Researcher: The target is an anti-sigma-factor antagonist from Bacillaceae: MNGTIKPLNRGAAIRFPVKDDIRDIVDFRSAMLDRIEKGETYLTVDMSDTLVVDSAGLGILVTGYKRLQEKGGHLIIRGVRNSVKETFVQARLSDIFTFQ

The starting antibody Fv, numbered sequentially along each chain, is: VH: QVQLQQSGAELVRPGASVTLSCKASGYTESELLVHWVKQTPVHGLEWIGTISPFLGKTAYNQKFKGKAILTAGKSSSTAYMELRSLTSEDSAVYYCTGEFGYKDYWGQGTLVTVSA VL: DVVMTQTPLSLPVSLGDQASISCRSSQSLLNKYGSYLLHWYLQKPGQSPNLLIYKASNRASGVPDRFSGSGSGTDFTLKISRVEAEDLGVYFCSQSLYDPPTFGGGTKLEIK

The predicted pose of the binder on its target:
Amino acid sequence: MNGTIKPLNRGAAIRFPVKDDIRDIVDFRSAMLDRIEKGETYLTVDMSDTLVVDSAGLGILVTGYKRLQEKGGHLIIRGVRNSVKETFVQARLSDIFTFQ
Amino acid sequence: QVQLQQSGAELVRPGASVTLSCKASGYTESELLVHWVKQTPVHGLEWIGTISPFLGKTAYNQKFKGKAILTAGKSSSTAYMELRSLTSEDSAVYYCTGEFGYKDYWGQGTLVTVSA
Amino acid sequence: DVVMTQTPLSLPVSLGDQASISCRSSQSLLNKYGSYLLHWYLQKPGQSPNLLIYKASNRASGVPDRFSGSGSGTDFTLKISRVEAEDLGVYFCSQSLYDPPTFGGGTKLEIK
Repeated sequence: MNGTIKPLNRGAAIRFPVKDDIRDIVDFRSAMLDRIEKGETYLTVDMSDTLVVDSAGLGILVTGYKRLQEKGGHLIIRGVRNSVKETFVQARLSDIFTFQ
Repeated sequence: QVQLQQSGAELVRPGASVTLSCKASGYTESELLVHWVKQTPVHGLEWIGTISPFLGKTAYNQKFKGKAILTAGKSSSTAYMELRSLTSEDSAVYYCTGEFGYKDYWGQGTLVTVSA
Repeated sequence: DVVMTQTPLSLPVSLGDQASISCRSSQSLLNKYGSYLLHWYLQKPGQSPNLLIYKASNRASGVPDRFSGSGSGTDFTLKISRVEAEDLGVYFCSQSLYDPPTFGGGTKLEIK
């Protein structure tokens, strides 16, 4: 990587679960909040393998968004499949997150 | 400060059912995740199941399916566990707790004694 | 189920001693995010368990720095650098990676 300035590790994505299984979601939530607690202000969530998100999964992402906003940070969502994209639209969350 | 307040001790007869409660206070979010844990001298600590009202989901230890029913109040920060068809093997201290290994708060425990 | 084996079952000490408690799991506790989902609790007489160490090595809020956790994979250790009277009780390890979450059988820390 570059040798003069340590890059902000904001592109080191955290993977969202494939489906909304309670154990996987709890594990993801814990990992996400731990990174924010430890000082990350730009967090990328990789949803490229995610097949199903319901209102509970969206709520976890909203929690992360709110925690980052408290620090002036941003939540970035990467790789949302078309099959999942409608869930964000129906929940009126398309304007809250930054999509890539 | 988060506190989990559990309902009082229960003395019940075999074959009956009992419902235990666990009320969270000091929480700022309705996403409270509540685990229920059984403690006996013979088996130590055993996870019964988890309820998350926010996730709208429950999960059970296979050993306790059919024995325990987990529910939560929609407008309150209270979780419930119903224990059905009680036997002497259900006599134990029952704890509610938050997410293991993260904001992990335990209630004071509820003693259930099943006696003829 | 993932079996959690603690040693020793009983650990007699003098106040001021260093204490070391071992926990071994039947499967690796490394999750897909790089954390070991192994936790340590202390249950003092007449009380509920209280979290001491989470994710193998992180002290919970309010836990004195004489407590430290270490380990990886399947082998984990809790150390108390100088035992005080308030540290007496039963120590449990637990894993929360696999369903069902499981607990070790406990280690009773007691005065010689």

Modeller: Every structure and binding effect discussed here is predicted by computation, not measured.

Researcher: Tell me if light Tyr33Phe compromises binding.

Modeller: Yes, predicted binding is compromised. In CDR-L1, Tyr33 packs against target Ile14, Asp27, Phe28 and Ala31 and hydrogen-bonds to the backbone of Arg15. Phenylalanine lacks only the hydroxyl, yet the variant has no reliable pose, suggesting that this bond anchors the ring.

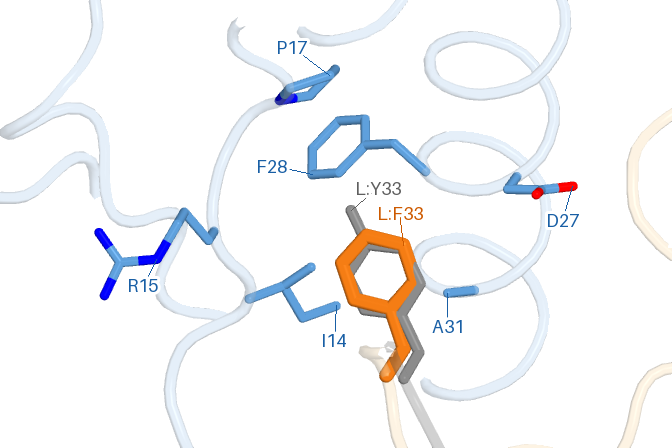
Light Tyr33Phe near target Ile14, Arg15, Asp27, Phe28 and Ala31, with the old side chain gray, the new one orange and target residues blue. Each close-up shows one of several predicted models, with close polar atoms joined by dashes; the discussion ignores those that don't recur across predictions.

Researcher: True or false: the heavy Thr58Ile variant binds less tightly than the parent sequence.

Modeller: False; it is predicted to bind more tightly and becomes the parent sequence. This CDR-H2 threonine only grazes target Ile22, and isoleucine makes no lasting contact, so the benefit is probably indirect. Heavy Glu31 gains a salt bridge with target Arg29, heavy Leu55 shifts from target Ala56 toward Ile22, and heavy Lys103 leaves the like-charged target Arg67. Heavy Lys57 loses its bridge to target Asp54.

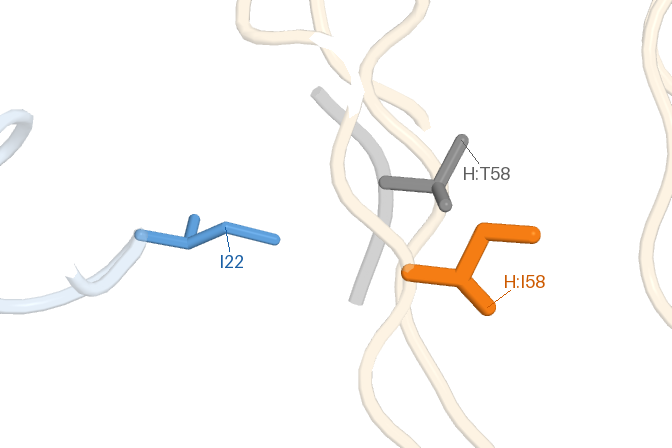
Heavy Thr58Ile beside target Ile22.

Researcher: Determine whether binding rises after heavy Lys57Arg.

Modeller: No, it stays flat in the prediction, so lysine remains. Lys57 lies against target Asp20, Asp21, Ile22 and Ile25, forming a salt bridge with Asp20. Arginine bridges both Asp20 and Asp54 but packs only on Ile22. Either long, positive side chain seems to suit this acidic patch.

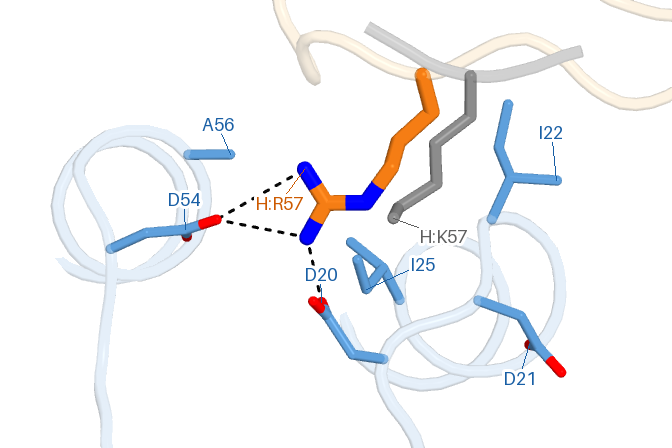
Heavy Lys57Arg among target Asp20, Asp21, Ile22, Ile25 and Asp54.

Researcher: Is heavy Ile58Lys an improvement over the parent sequence?

Modeller: No, it's predicted to be on par, and isoleucine stays. Neither residue keeps hold of the target, which may be why such different side chains are tolerated.

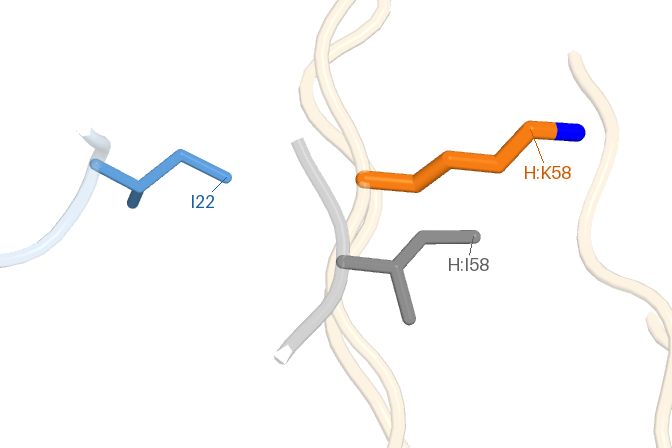
Heavy Ile58Lys near target Ile22.

Researcher: Tell me if heavy Lys57Tyr + light Ser96Asn + light Pro101Asp compromises binding.

Modeller: Yes, modelled binding weakens. In CDR-L3, where serine and proline merely brush target Arg23, Asn96 makes a backbone hydrogen bond and Asp101 a salt bridge to it. But heavy Tyr57 loses the bridge to target Asp20 and packs only on Ile22, while heavy Leu55 leaves Ile22 and Ile25. Those losses may outweigh the gains, though no mutation is isolated.

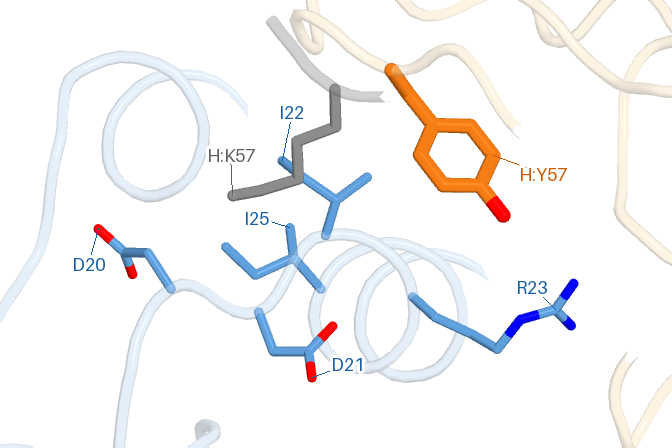
Heavy Lys57Tyr with target Asp20, Asp21, Ile22, Arg23 and Ile25.

Researcher: True or false: light Asn31Trp binds less tightly than the parent sequence.

Modeller: True, it is predicted to bind far less tightly. Asn31 makes only slight contact with target Asp27, and with tryptophan no dependable pose emerges. The bulky ring may crowd the spot where light Tyr33 sits.

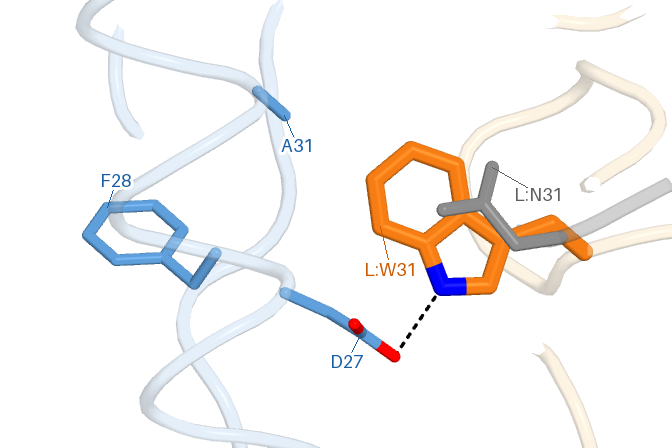
Light Asn31Trp near target Asp27, Phe28 and Ala31.

Researcher: Determine whether binding rises after heavy Leu33Met + heavy Leu55Thr + light Ser96Arg.

Modeller: No, computed binding falls. In CDR-H1, Met33 packs on target Ile22 and Val26, which leucine only skims. However, Thr55 gives up leucine's packing on target Ile22 and Ile25 for glancing contact with Asp54, Ser55 and Ala56. Light Arg96, like serine, hardly reaches target Arg23. Lost hydrophobic packing or adjacent positive charges could be responsible.

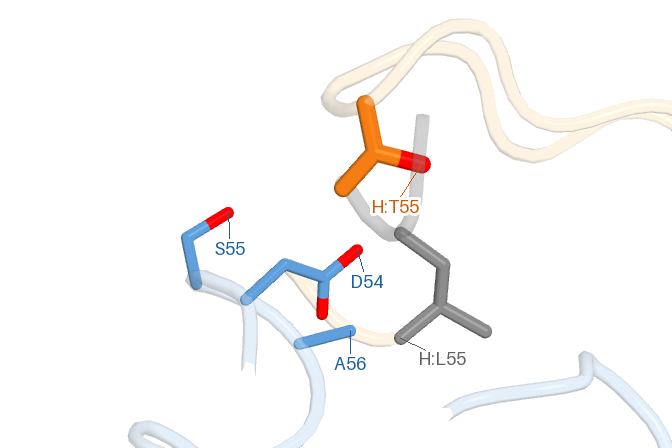
Heavy Leu55Thr near target Asp54, Ser55 and Ala56, with the old binder laid onto the new pose.

Researcher: Is light Tyr54Phe + Lys55Arg + Leu97Tyr an improvement over the parent sequence?

Modeller: No, it's a predicted step backward. Framework position 54 loses its faint contact with target Asp34. In CDR-L2, Arg55 trades a hydrogen bond to target Ser30 for a salt bridge with Asp34. Tyr97 grazes only target Asp27, where leucine also grazes Arg23. These contacts don't identify the cause.

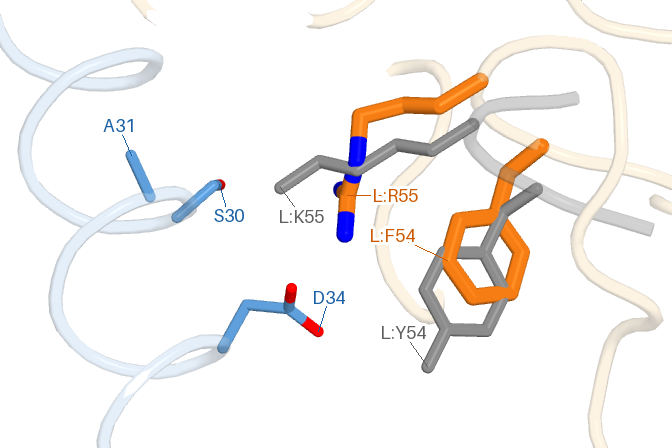
Light Lys55Arg + Tyr54Phe near target Ser30, Ala31 and Asp34.

Researcher: Tell me if heavy Phe54Glu + heavy Lys57Phe + light Asp99Tyr compromises binding.

Modeller: Yes, severely, according to the prediction, and no trustworthy pose remains. The mutations remove the charges that pair heavy Lys57 with target Asp20 and light Asp99 with target Arg23. They also put an acid where heavy Phe54 brushes target Ala56. Disrupted charge pairing is plausible, but the blame can't be divided.

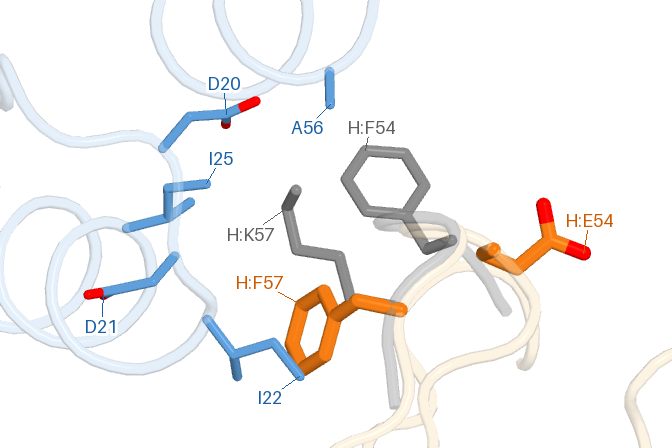
Heavy Lys57Phe + Phe54Glu near target Asp20, Ile22 and Ala56, with the variant laid onto the earlier design's pose.

Researcher: True or false: heavy Glu99Thr binds less tightly than the parent sequence.

Modeller: True, its expected binding is weaker. This CDR-H3 glutamate packs on target Val26, whereas threonine makes no stable contact. Heavy Leu55 also slips from target Ile22 and Ile25 to Ala56. Glutamate's reach probably matters, and perhaps its charge, since it pairs with target Arg29 in the starting design.

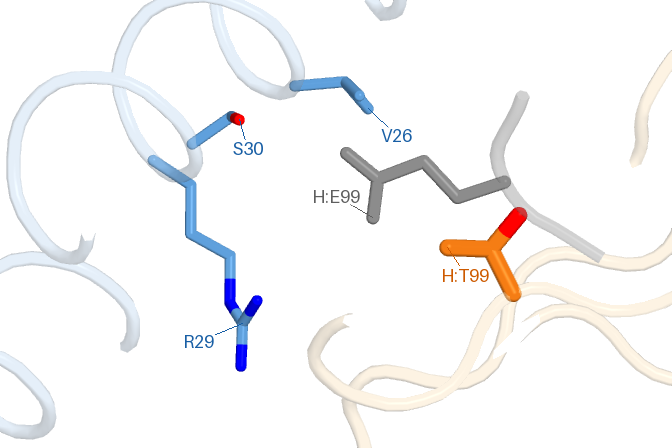
Heavy Glu99Thr near target Val26, Arg29 and Ser30.

Researcher: Determine whether binding rises after heavy Phe54Ile.

Modeller: No, it is predicted to fall. Phenylalanine just touches target Ala56, and isoleucine loses even that. Contacts appear elsewhere, including a salt bridge from heavy Glu29 to target Arg67, so the contacts don't readily explain the drop. An aromatic ring may help shape CDR-H2.

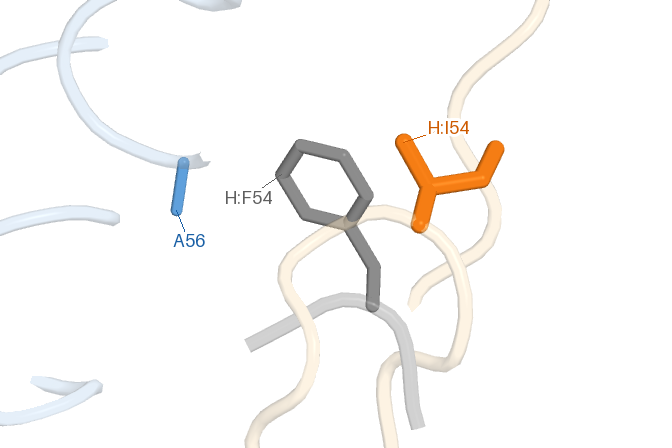
Heavy Phe54Ile beside target Ala56.

Researcher: Is heavy Lys103Leu + light Lys32Gln + light Pro101Tyr an improvement over the parent sequence?

Modeller: Yes, a predicted improvement, and all three mutations carry forward. Light Gln32 hydrogen-bonds to target Arg15, where lysine only grazes Asp24. Light Tyr101 packs against target Arg23, which proline scarcely meets. Heavy position 103 has no persistent contact either way, but heavy Leu55 gains packing on target Ala56 and Ile60. Shedding positive charge may suit these target arginines, though no single mutation can take the credit.

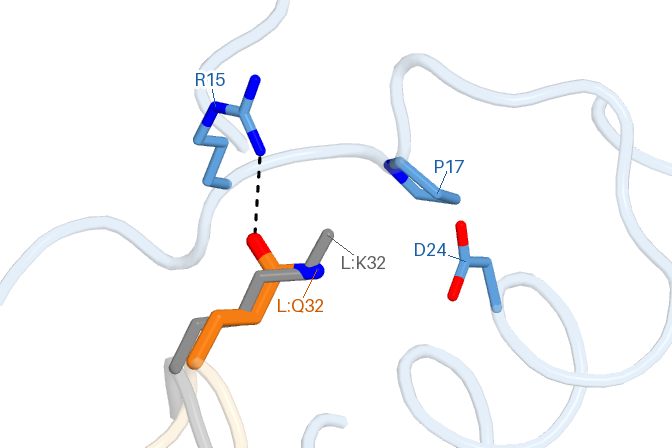
Light Lys32Gln near target Arg15, Pro17 and Asp24.

Researcher: Tell me if heavy Phe100Glu compromises binding.

Modeller: It doesn't; it strengthens predicted binding and joins the parent sequence. Phe100 in CDR-H3 packs on target Val26 and Arg29, while glutamate holds no steady contact. Heavy Leu33 now packs on Val26, and heavy Lys57 packs on target Asp20 and hydrogen-bonds to its backbone, although contacts with target Ile60, Thr63 and Arg67 go. Removing the ring may let neighbouring loops settle better.

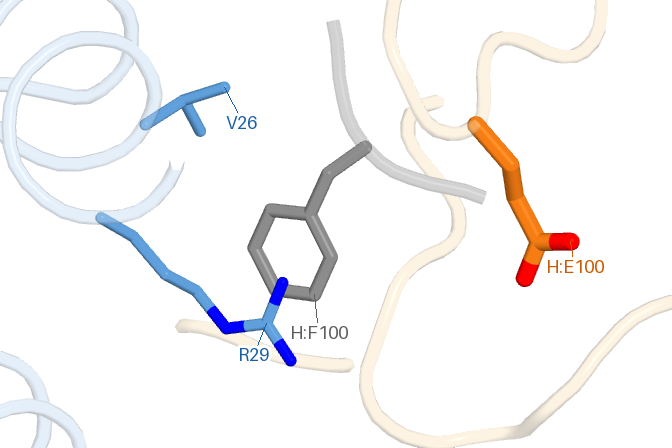
Heavy Phe100Glu near target Val26 and Arg29.

Researcher: True or false: heavy Phe54Trp binds less tightly than the parent sequence.

Modeller: False; modelled binding is roughly equal, so phenylalanine stays. It has no lasting target contact in this parent sequence, while tryptophan reaches target Val26, Arg29 and Ile60. The extra packing brings no clear gain, consistent with either aromatic ring serving here.

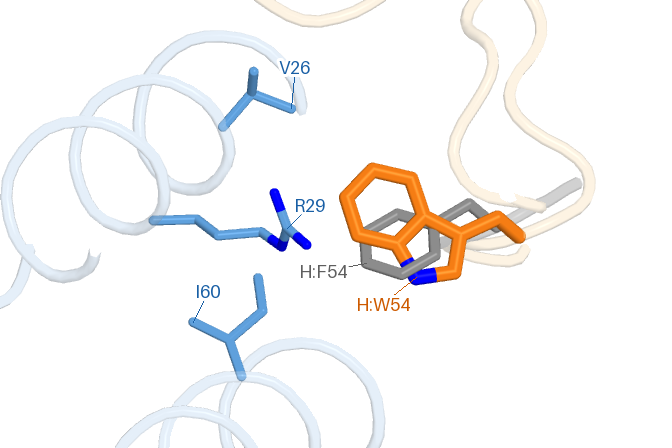
Heavy Phe54Trp with target Val26, Arg29 and Ile60.

Researcher: Determine whether binding rises after heavy Ser52Ala.

Modeller: No, predicted binding falls sharply. Both residues only skim target Ile22. Heavy Lys57 swaps its hydrogen bond to the backbone of target Asp20 for a salt bridge with that residue, which hardly explains so large a drop. The serine hydroxyl may brace CDR-H2 from within.

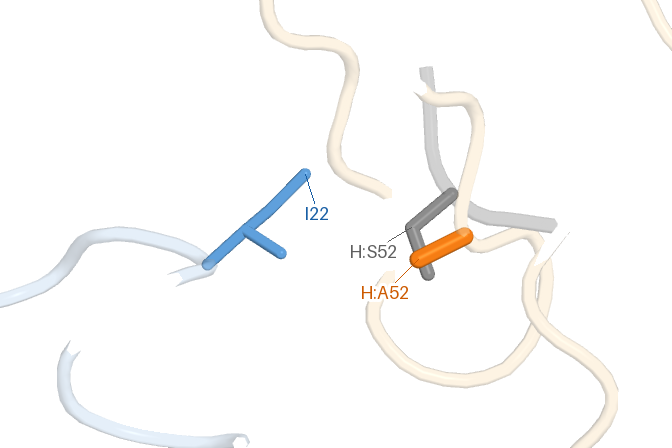
Heavy Ser52Ala beside target Ile22.

Researcher: Which design is best overall?

Modeller: The one carrying heavy Thr58Ile + Phe100Glu + Lys103Leu and light Lys32Gln + Pro101Tyr. It has a confidently modelled interface and is predicted to bind far better than the start. Its sequence is: VH: QVQLQQSGAELVRPGASVTLSCKASGYTESELLVHWVKQTPVHGLEWIGTISPFLGKIAYNQKFKGKAILTAGKSSSTAYMELRSLTSEDSAVYYCTGEEGYLDYWGQGTLVTVSA VL: DVVMTQTPLSLPVSLGDQASISCRSSQSLLNQYGSYLLHWYLQKPGQSPNLLIYKASNRASGVPDRFSGSGSGTDFTLKISRVEAEDLGVYFCSQSLYDPYTFGGGTKLEIK

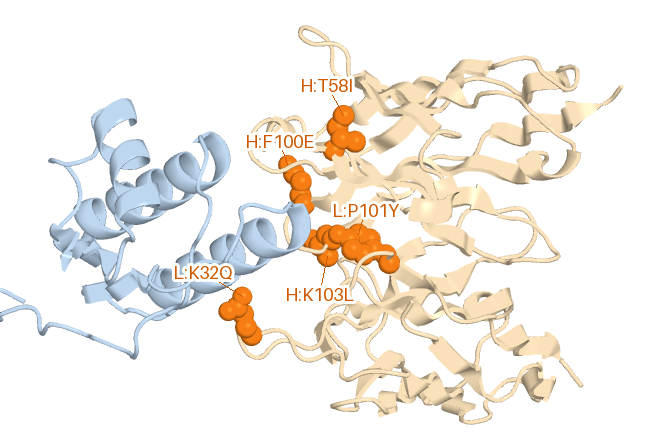
The final complex, with the target pale blue, the binder pale orange and side chains that differ from the start as orange spheres.

Researcher: What does this target want from a binder?

Modeller: The predictions favor tyrosine at light 33, packing among target Ile14, Asp27, Phe28 and Ala31 and bonding to the Arg15 backbone. They favor lysine or arginine at heavy 57 for target Asp20 and Asp54, and hydrophobic residues at heavy 33 and 55 for target Ile22, Val26 and Ala56.

The target's arginines take acidic and polar partners in the final model. Heavy Glu31 pairs with Arg29 and heavy Glu99 with Arg23, which also hydrogen-bonds to light Tyr101 and the backbone of light Ser96. Heavy Tyr102 bonds to target Asp27 and packs on Ser30.

The predictions also favor serine at heavy 52, an aromatic at heavy 54 and glutamate over phenylalanine at heavy 100, despite little direct contact. They argue against removing the hydroxyl at light 33 or heavy 52, putting tryptophan at light 31, or shortening heavy Glu99 to threonine. Less certainly, since those mutations come in combination, they discourage losing the positive charge at heavy 57.